Mutating a nanobody against an Ignavibacteriota nucleotidyltransferase

The target was a nucleotidyltransferase from Ignavibacteriota, possibly a single domain of it.

Target sequence: MAEIPDNVKNIIEKLISKLEINQIRIDKAILFGSYAEGKYDEWSDIDLALVSKDFSGSRFYDNLKVLDAALDIDSGISPMTYLPDDFTPDNLFVRDILRKGIQIR

Starting nanobody, numbered sequentially like the target: EVQLVESGGGLVQPGGSLRLSCAASGFTFSSRVMSWVRQAPGKGLEWVSYINRRGSQKNYADSVKGRFTISRDNSKNTLYLQMNSLRAEDTASYYCARGVGLDRVDAVWGQGTLVTVSS

Folding the sequences together gives this model.
């Protein structure tokens, strides 16, 4: 298991809990980007892929909803939201997340 | 005192371009997600675009994707929206907002700048 800061893991778990309280069930949560690659500092964004069948399918508005939930937790969360049908290796960006990411859920 | 001041709006013909600016003061601009929101006459608010703290992640509503570019200059505490290939439906007051939660207690947004796209 790749080593990530405990506070980052706690931030992600708090976000997932808040989303689930608001009836957005998170099927997968995968950390990617600088934290997943071990190239982070205190100013690095928390790049987080979130997969849920409860998302609307508009990534822009789904990301906004996640960011709104995150405002009380951490302003550095940078979400990428997906419906399960869109989170497949056919998408090269998703493939990279699946290969290099750290699955939190 | 937290302030966001939008500028750069005006009258432009369809197909034209405008660049909006938002001067921020009274908070640590570089630590905040920033967004553009617009309101067409008689319509509700529409999120246009947002950008993370470092500018490495930029997101756009489908209605503007490919035509608008959000950017920021953290050294100048300034947020930008480059608008190209403007259409009549882009006519709106454009607001710069800190974060994405407009109805939150800590919401901050400016007075707006009017963009009119008309022949």
């Amino acid at each position: 298991m790749a080593e990530i800061p405990d506070n980052v893991k706690n931030i992600i778990e708090k976000l997932i809990s808040k989303l689930e309280i608001n009836q957005i069930r998170i099927d997968k949560a995968i950390l990617f980007g600088s934290y997943a690659e071990g190239k982070y500092d205190e100013w690095s964004d928390i790049d987080l892929a979130l997969v849920s069948k409860d998302f609307s399918g508009s990534r822009f508005y789904d990301n906004l909803k996640v960011l709104d939930a995150a405002l009380d937790i951490d302003s550095g969360i940078s979400p990428m939201t997906y419906l399960p049908d869109d989170f497949t290796p056919d998408n090269l960006f998703v493939r990279d997340i699946l290969r290099k990411g750290i699955q939190i859920r | 005192e937290v302030q966001l001041v939008e500028s750069g709006g005006g009258l432009v013909q369809p197909g034209g371009s405008l660049r909006l600016s938002c001067a921020a003061s009274g908070f640590t601009f570089s630590s905040r997600v920033m967004s553009w929101v617009r309101q067409a006459p008689g319509k509700g608010l529409e999120w246009v675009s947002y950008i993370n703290r470092r500018g490495s992640q930029k997101n756009y509503a489908d209605s503007v994707k490919g035509r608008f570019t959000i950017s920021r200059d953290n050294s100048k505490n300034t947020l930008y929206l480059q608008m190209n290939s403007l259409r009549a439906e882009d006519t709106a007051s454009y607001y710069c907002a800190r974060g994405v939660g407009l109805d939150r207690v800590d919401a901050v947004w400016g007075q707006g700048t009017l963009v009119t796209v008309s022949s």

All structures and outcomes here were computed, so they are predictions rather than measurements.

Variant 1. Y50I, applied to the starting nanobody, yielded a looser predicted binder. Y50, in CDR2, had rested against the target's hydrophobic F60, L64 and L67. The mutant could not be placed reliably on the target, so its contacts were unknown. Isoleucine is shorter and branches close to the backbone, which may have suited this patch poorly. The starting design remained the current lead.

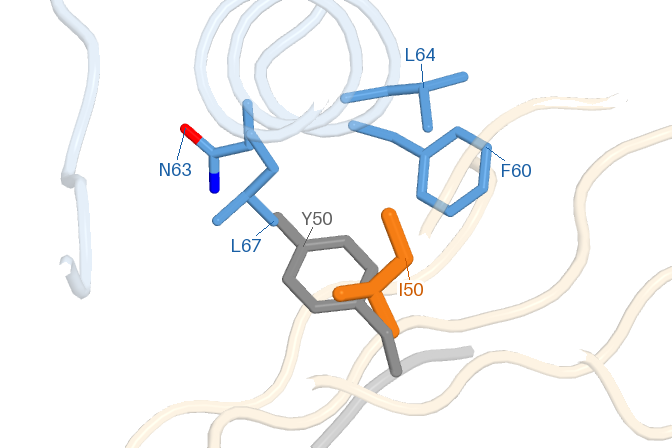
Y50I near target F60, N63, L64 and L67, with the old side chain gray, the new one orange and target residues blue. These views use one predicted model apiece and draw its polar contacts as dashes; some don't hold up in repeat predictions, and the text doesn't count them.

Variant 2. Taken together, S30R, S31A and R32W in CDR1 appeared to favor predicted binding strongly. S30 and R32 had made no lasting contact, whereas R30 lay against target W43 and W32 against target L71. A31 also met W43 and kept the backbone hydrogen bond to target S75. Elsewhere, binder T28 reached W43, while binder S56 and Q57 lost hydrogen bonds to target D45 and P79. Covering nonpolar surface probably outweighed those losses, though no single mutation could be credited. All three were carried forward.

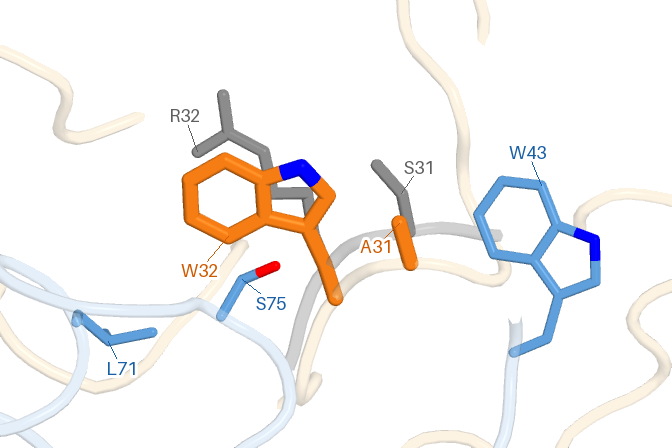
S31A and R32W beside target W43, L71 and S75.

Variant 3. The A31Y, R54S and V100M variant was predicted to bind less tightly than the current lead. Y31 added a hydrogen bond to target E42. In CDR2, S54 hydrogen-bonded to target D45 but gave up arginine's salt bridge with target D41. In CDR3, M100 stayed on target L64 and L67 and exchanged D68 for L71. The lost charge pair may have mattered, although binder R53 gained one with target D74. The set was dropped.

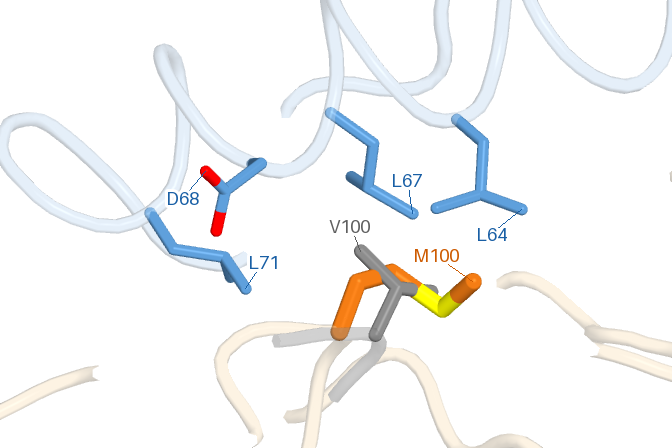
V100M among target L64, L67, D68 and L71.

Variant 4. A31S, R53Y and G99M seemed to hurt modelled binding badly, and no dependable complex emerged. Binder R53 had hydrogen-bonded to target S44, D45 and S75, and tyrosine would struggle to copy its flexible, charged reach in this acidic region. A31 had sat against target W43, and G99 had only grazed target L71, where methionine might have been crowded. The cause could not be isolated, and the lead stood.

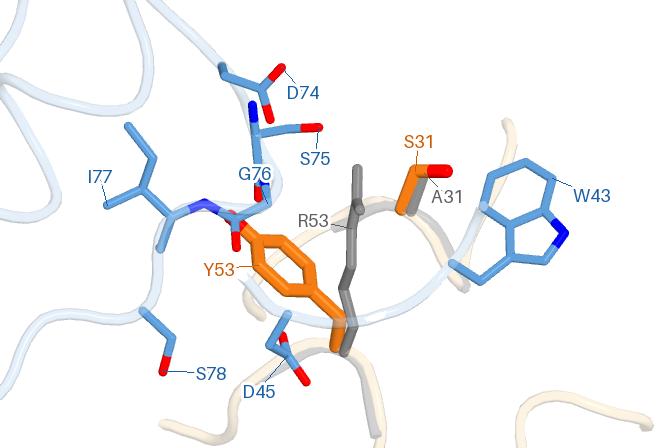
R53Y and A31S overlaid on the lead's pose, near target W43, D45, S75 and G76.

Variant 5. Q57N left the predicted stability of the complex about unchanged. The shorter amide in CDR2 kept the hydrogen bond to target S78 and traded contact with target M80 for a hydrogen bond to the backbone of target P79. Binder W32 lost target L71, and binder R104 lost target D68, at no evident net cost. Either amide seemed acceptable, and Q57 was retained.

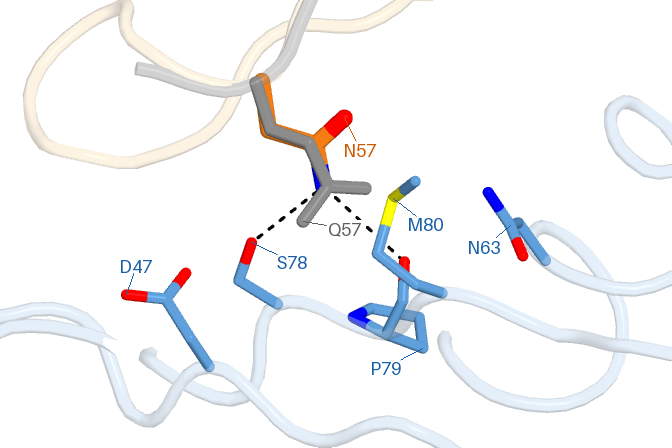
Q57N beside target S78, P79 and M80.

Variant 6. Predicted affinity following R53K, R54Y and G101F turned out much lower, with no trustworthy binding mode. Lysine kept the charge at 53 but lacked arginine's broad hydrogen-bonding group, and tyrosine could not replace the salt bridge from R54 to target D41. Phenylalanine added bulk in CDR3, where glycine had just brushed target D68. Any of these could have contributed, and none was kept.

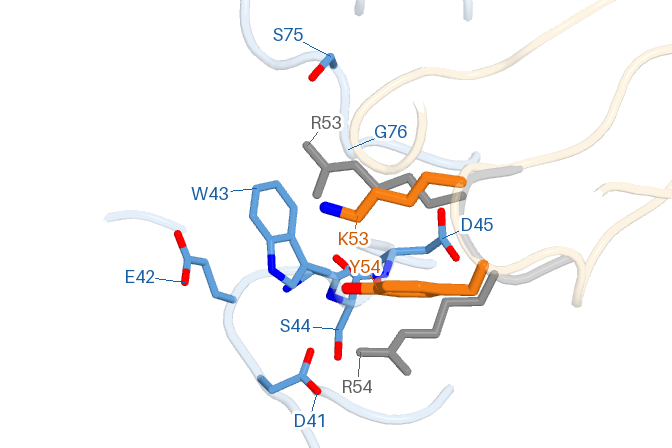
R53K and R54Y overlaid on the lead's pose, near target D41, S44, D45 and S75.

Variant 7. R30Y, Y50G and R104M yielded a far looser predicted binder that could not be positioned with confidence. Glycine removed the side chain that had covered target F60, N63, L64 and L67. Methionine could not reproduce the salt bridges from R104, in CDR3, to target D68 and D72. Both losses looked more drastic than offering tyrosine to target W43, but they were not separated. The lead was unchanged.

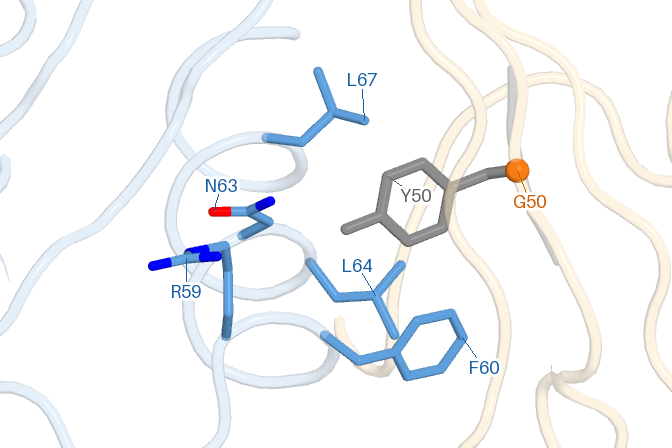
Y50G overlaid on the lead's pose, near target F60, N63, L64 and L67.

Variant 8. As a group, T28W, Y50T and N59L appeared to disfavor predicted binding heavily, leaving the complex's geometry uncertain. Binder T28 had touched target W43, and binder N59 target F60. Threonine at 50 shared isoleucine's early branching and was smaller and more polar, so it plausibly covered the hydrophobic patch poorly. The other mutations may have added to the cost, and all were discarded.

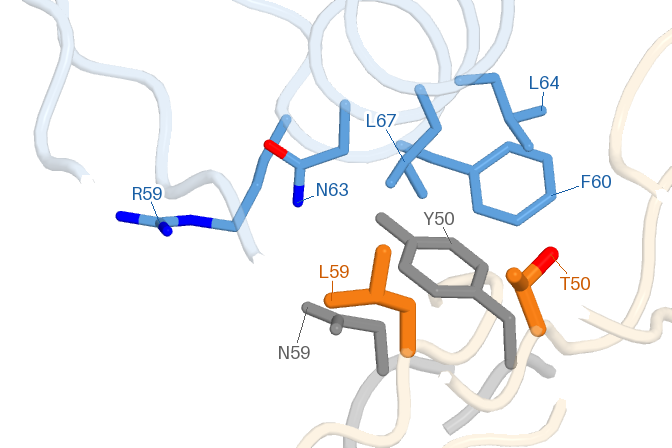
Y50T and N59L near target F60, N63, L64 and L67.

Variant 9. Taken alone, V33L was predicted to bind the target more tightly than the current lead. This CDR1 position touched target L67 both before and after, and the longer leucine may have filled the space more snugly. Binder Q57 gained a hydrogen bond to target D47, while binder W32 lost target L71 and binder R104 lost target D68. The contacts did not fully explain the gain. L33 joined the lead.

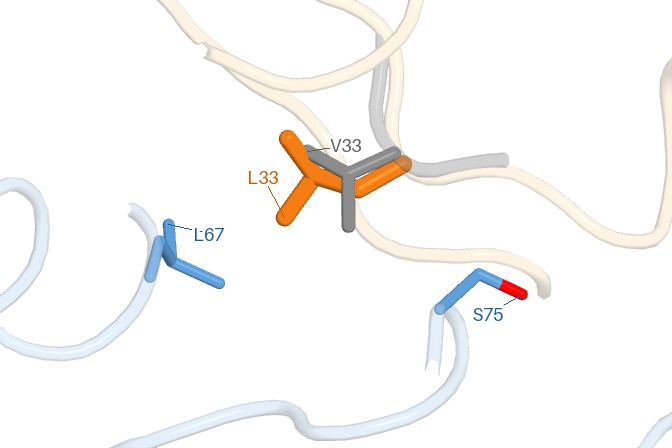
V33L beside target L67 and S75.

Variant 10. R30F, Q57M and G101L seemed to hurt computed binding severely. F30 still met target W43, but binder T28 no longer did. M57 lay along target S78 and P79 without glutamine's hydrogen bonds to target D47 and S78. L101 pressed against target L71 and the charged D68. Placing greasy side chains beside polar groups was a plausible cause, and the set was rejected.

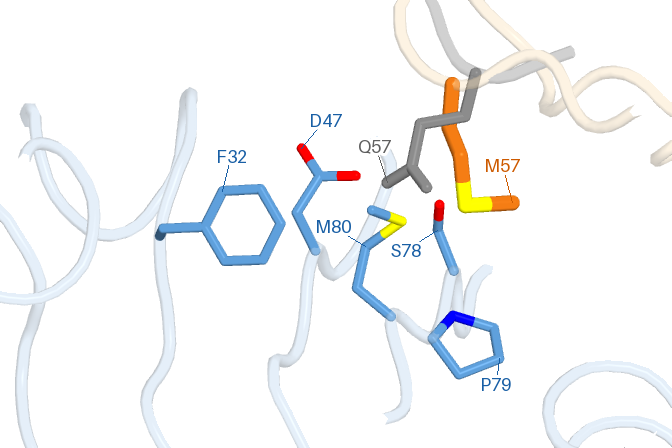
Q57M near target D47, S78, P79 and M80.

Variant 11. L33Y, Y50R and R54Y greatly destabilized the modelled complex, which had no reliable arrangement. Tyrosine at 33 may have been too large beside target L67, arginine at 50 brought charge to the hydrophobic patch around target F60 and L64, and tyrosine at 54 again removed the partner of target D41. Their shares were unknown, and the lead stayed.

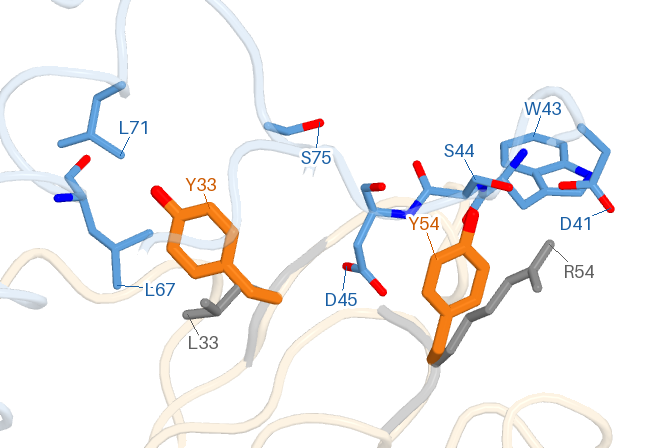
R54Y and L33Y overlaid on the lead's pose, near target D41, D45 and L67.

Variant 12. Predicted affinity after Q57P, V100S and R104G fell sharply, and the nanobody found no convincing position. Proline could not supply the hydrogen bonds from Q57 to target D47 and S78. Serine offered target L64 and L67 less nonpolar surface than valine, and glycine removed the side chain that had met target L71 and paired with D72. None was carried forward.

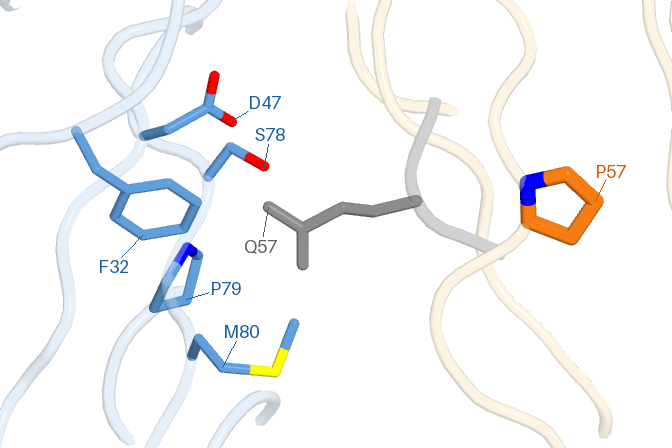
Q57P overlaid on the lead's pose, near target D47, S78 and M80.

Variant 13. A107G yielded a weaker predicted binder. Neither residue at this CDR3 position made a persistent contact with the target, so contacts did not explain the result. Glycine may have made the loop more flexible. A107 was kept.

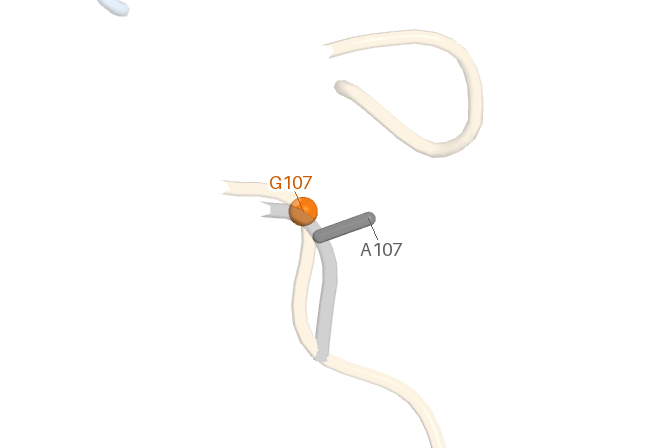
A107G, with no target residue near enough to be drawn.

Variant 14. On its own, G101R appeared to disfavor predicted binding. Glycine had scarcely reached target L71, whereas arginine lay against it and formed salt bridges with target D68 and D72. It also came near the positive target K18. Repulsion, or the cost of confining a long side chain, may have outweighed the added contacts. The mutation was dropped.

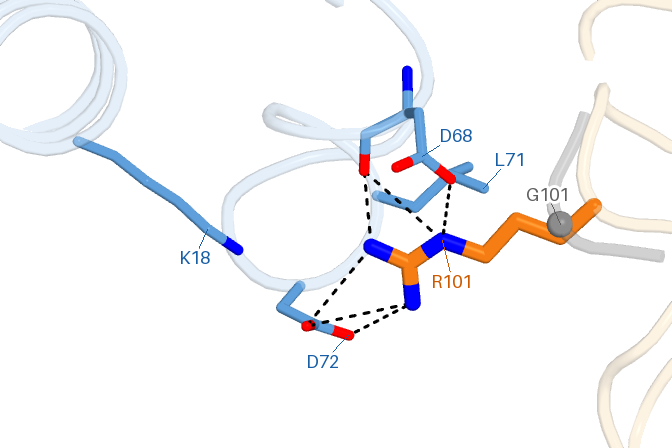
G101R among target K18, D68, L71 and D72.

Variant 15. The V100S variant was expected to bind far less tightly than the current lead. Valine had nestled against target L64 and L67. Serine lost L64 and hydrogen-bonded to target D68, while binder Y50 lost L67. Renewed contacts from binder W32 to target L71 and binder R104 to D68 did not compensate. Position 100 therefore seemed to need a hydrophobic side chain, and valine stayed.

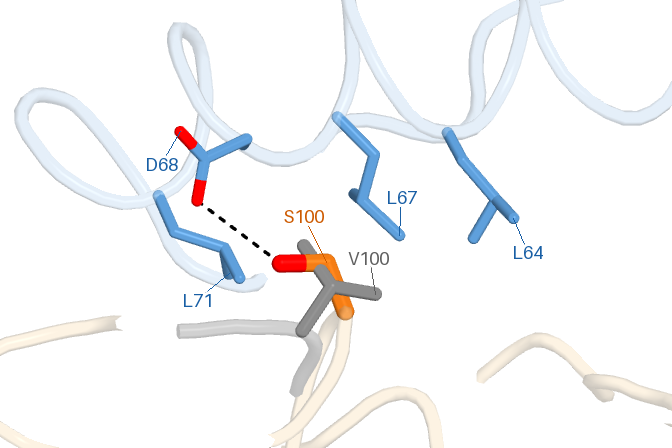
V100S beside target L64, L67, D68 and L71.

Variant 16. R30I, Y50L and G101S together seemed to help predicted binding. I30 kept the contact with target W43, and the small S101 settled against target L71. L50 held target F60 and L64 without tyrosine's hydrogen bonds or its reach to target N63 and L67. Binder R53 gained target W43 and binder V100 gained L71, while binder Q57 lost target D47. An aromatic ring was thus dispensable at 50 in this setting, and leucine's later branching may have fitted where isoleucine's shape had not. Credit could not be divided, and all three entered the lead.

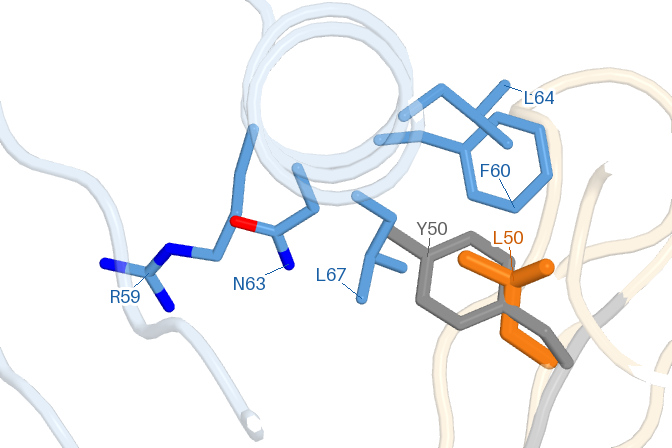
Y50L near target F60, N63, L64 and L67.

Variant 17. L50V, R54I and S101N markedly destabilized the predicted complex. V50 kept target L64 but lost F60, consistent with early branching being unsuitable there. I54 lost the salt bridge to target D41 and the backbone hydrogen bond to target D45, and only skimmed target W43. N101 turned from target L71 to hydrogen-bond with D68. Binder T28 and W32 also lost contacts. The set was discarded.

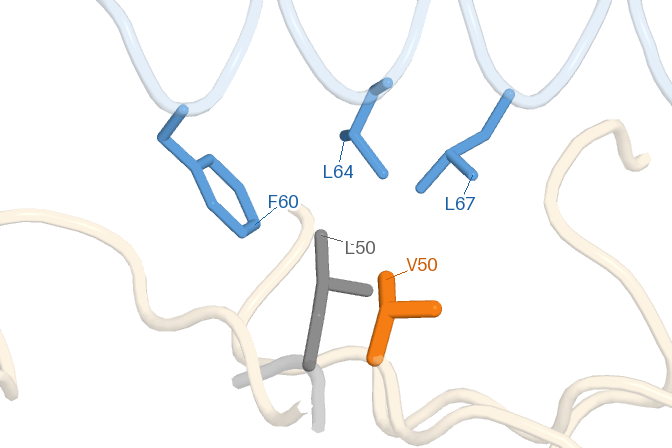
L50V beside target F60, L64 and L67.

The best design overall was variant 16, carrying S30I, S31A, R32W, V33L, Y50L and G101S. It had a confidently modelled interface and was predicted to bind far better than the starting nanobody.

Final sequence: EVQLVESGGGLVQPGGSLRLSCAASGFTFIAWLMSWVRQAPGKGLEWVSLINRRGSQKNYADSVKGRFTISRDNSKNTLYLQMNSLRAEDTASYYCARGVSLDRVDAVWGQGTLVTVSS

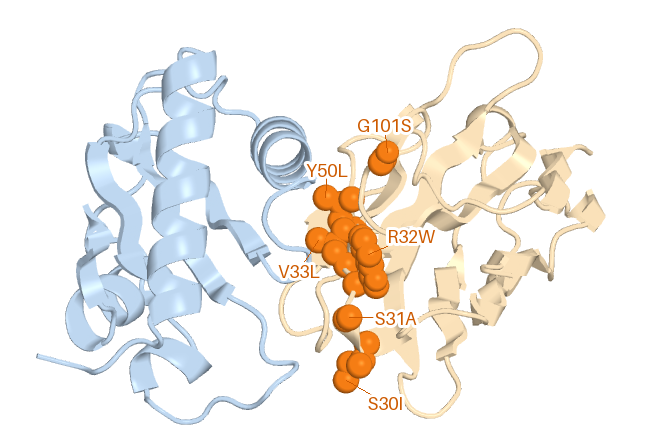
The final complex, with the target pale blue, the binder pale orange and side chains differing from the start as orange spheres.

The predictions favored hydrophobic cover for the target's helical F60, L64, L67 and L71, supplied by binder L33, W47, L50 and V100. Position 50 accepted tyrosine or leucine, while every variant with isoleucine, valine, threonine, glycine or arginine there fared worse. They also favored a largely nonpolar CDR1, with I30 and A31 against target W43 and W32 beside target S75.

Around the target's acidic and polar residues, the predictions favored keeping binder R53 near D45, R54 near D41, R104 near D72 and an amide at 57 near S78, although the arginines were only ever replaced in combinations. They favored a small residue at binder position 101 and argued against serine at 100, glycine at 107 and adding salt bridges beside target K18.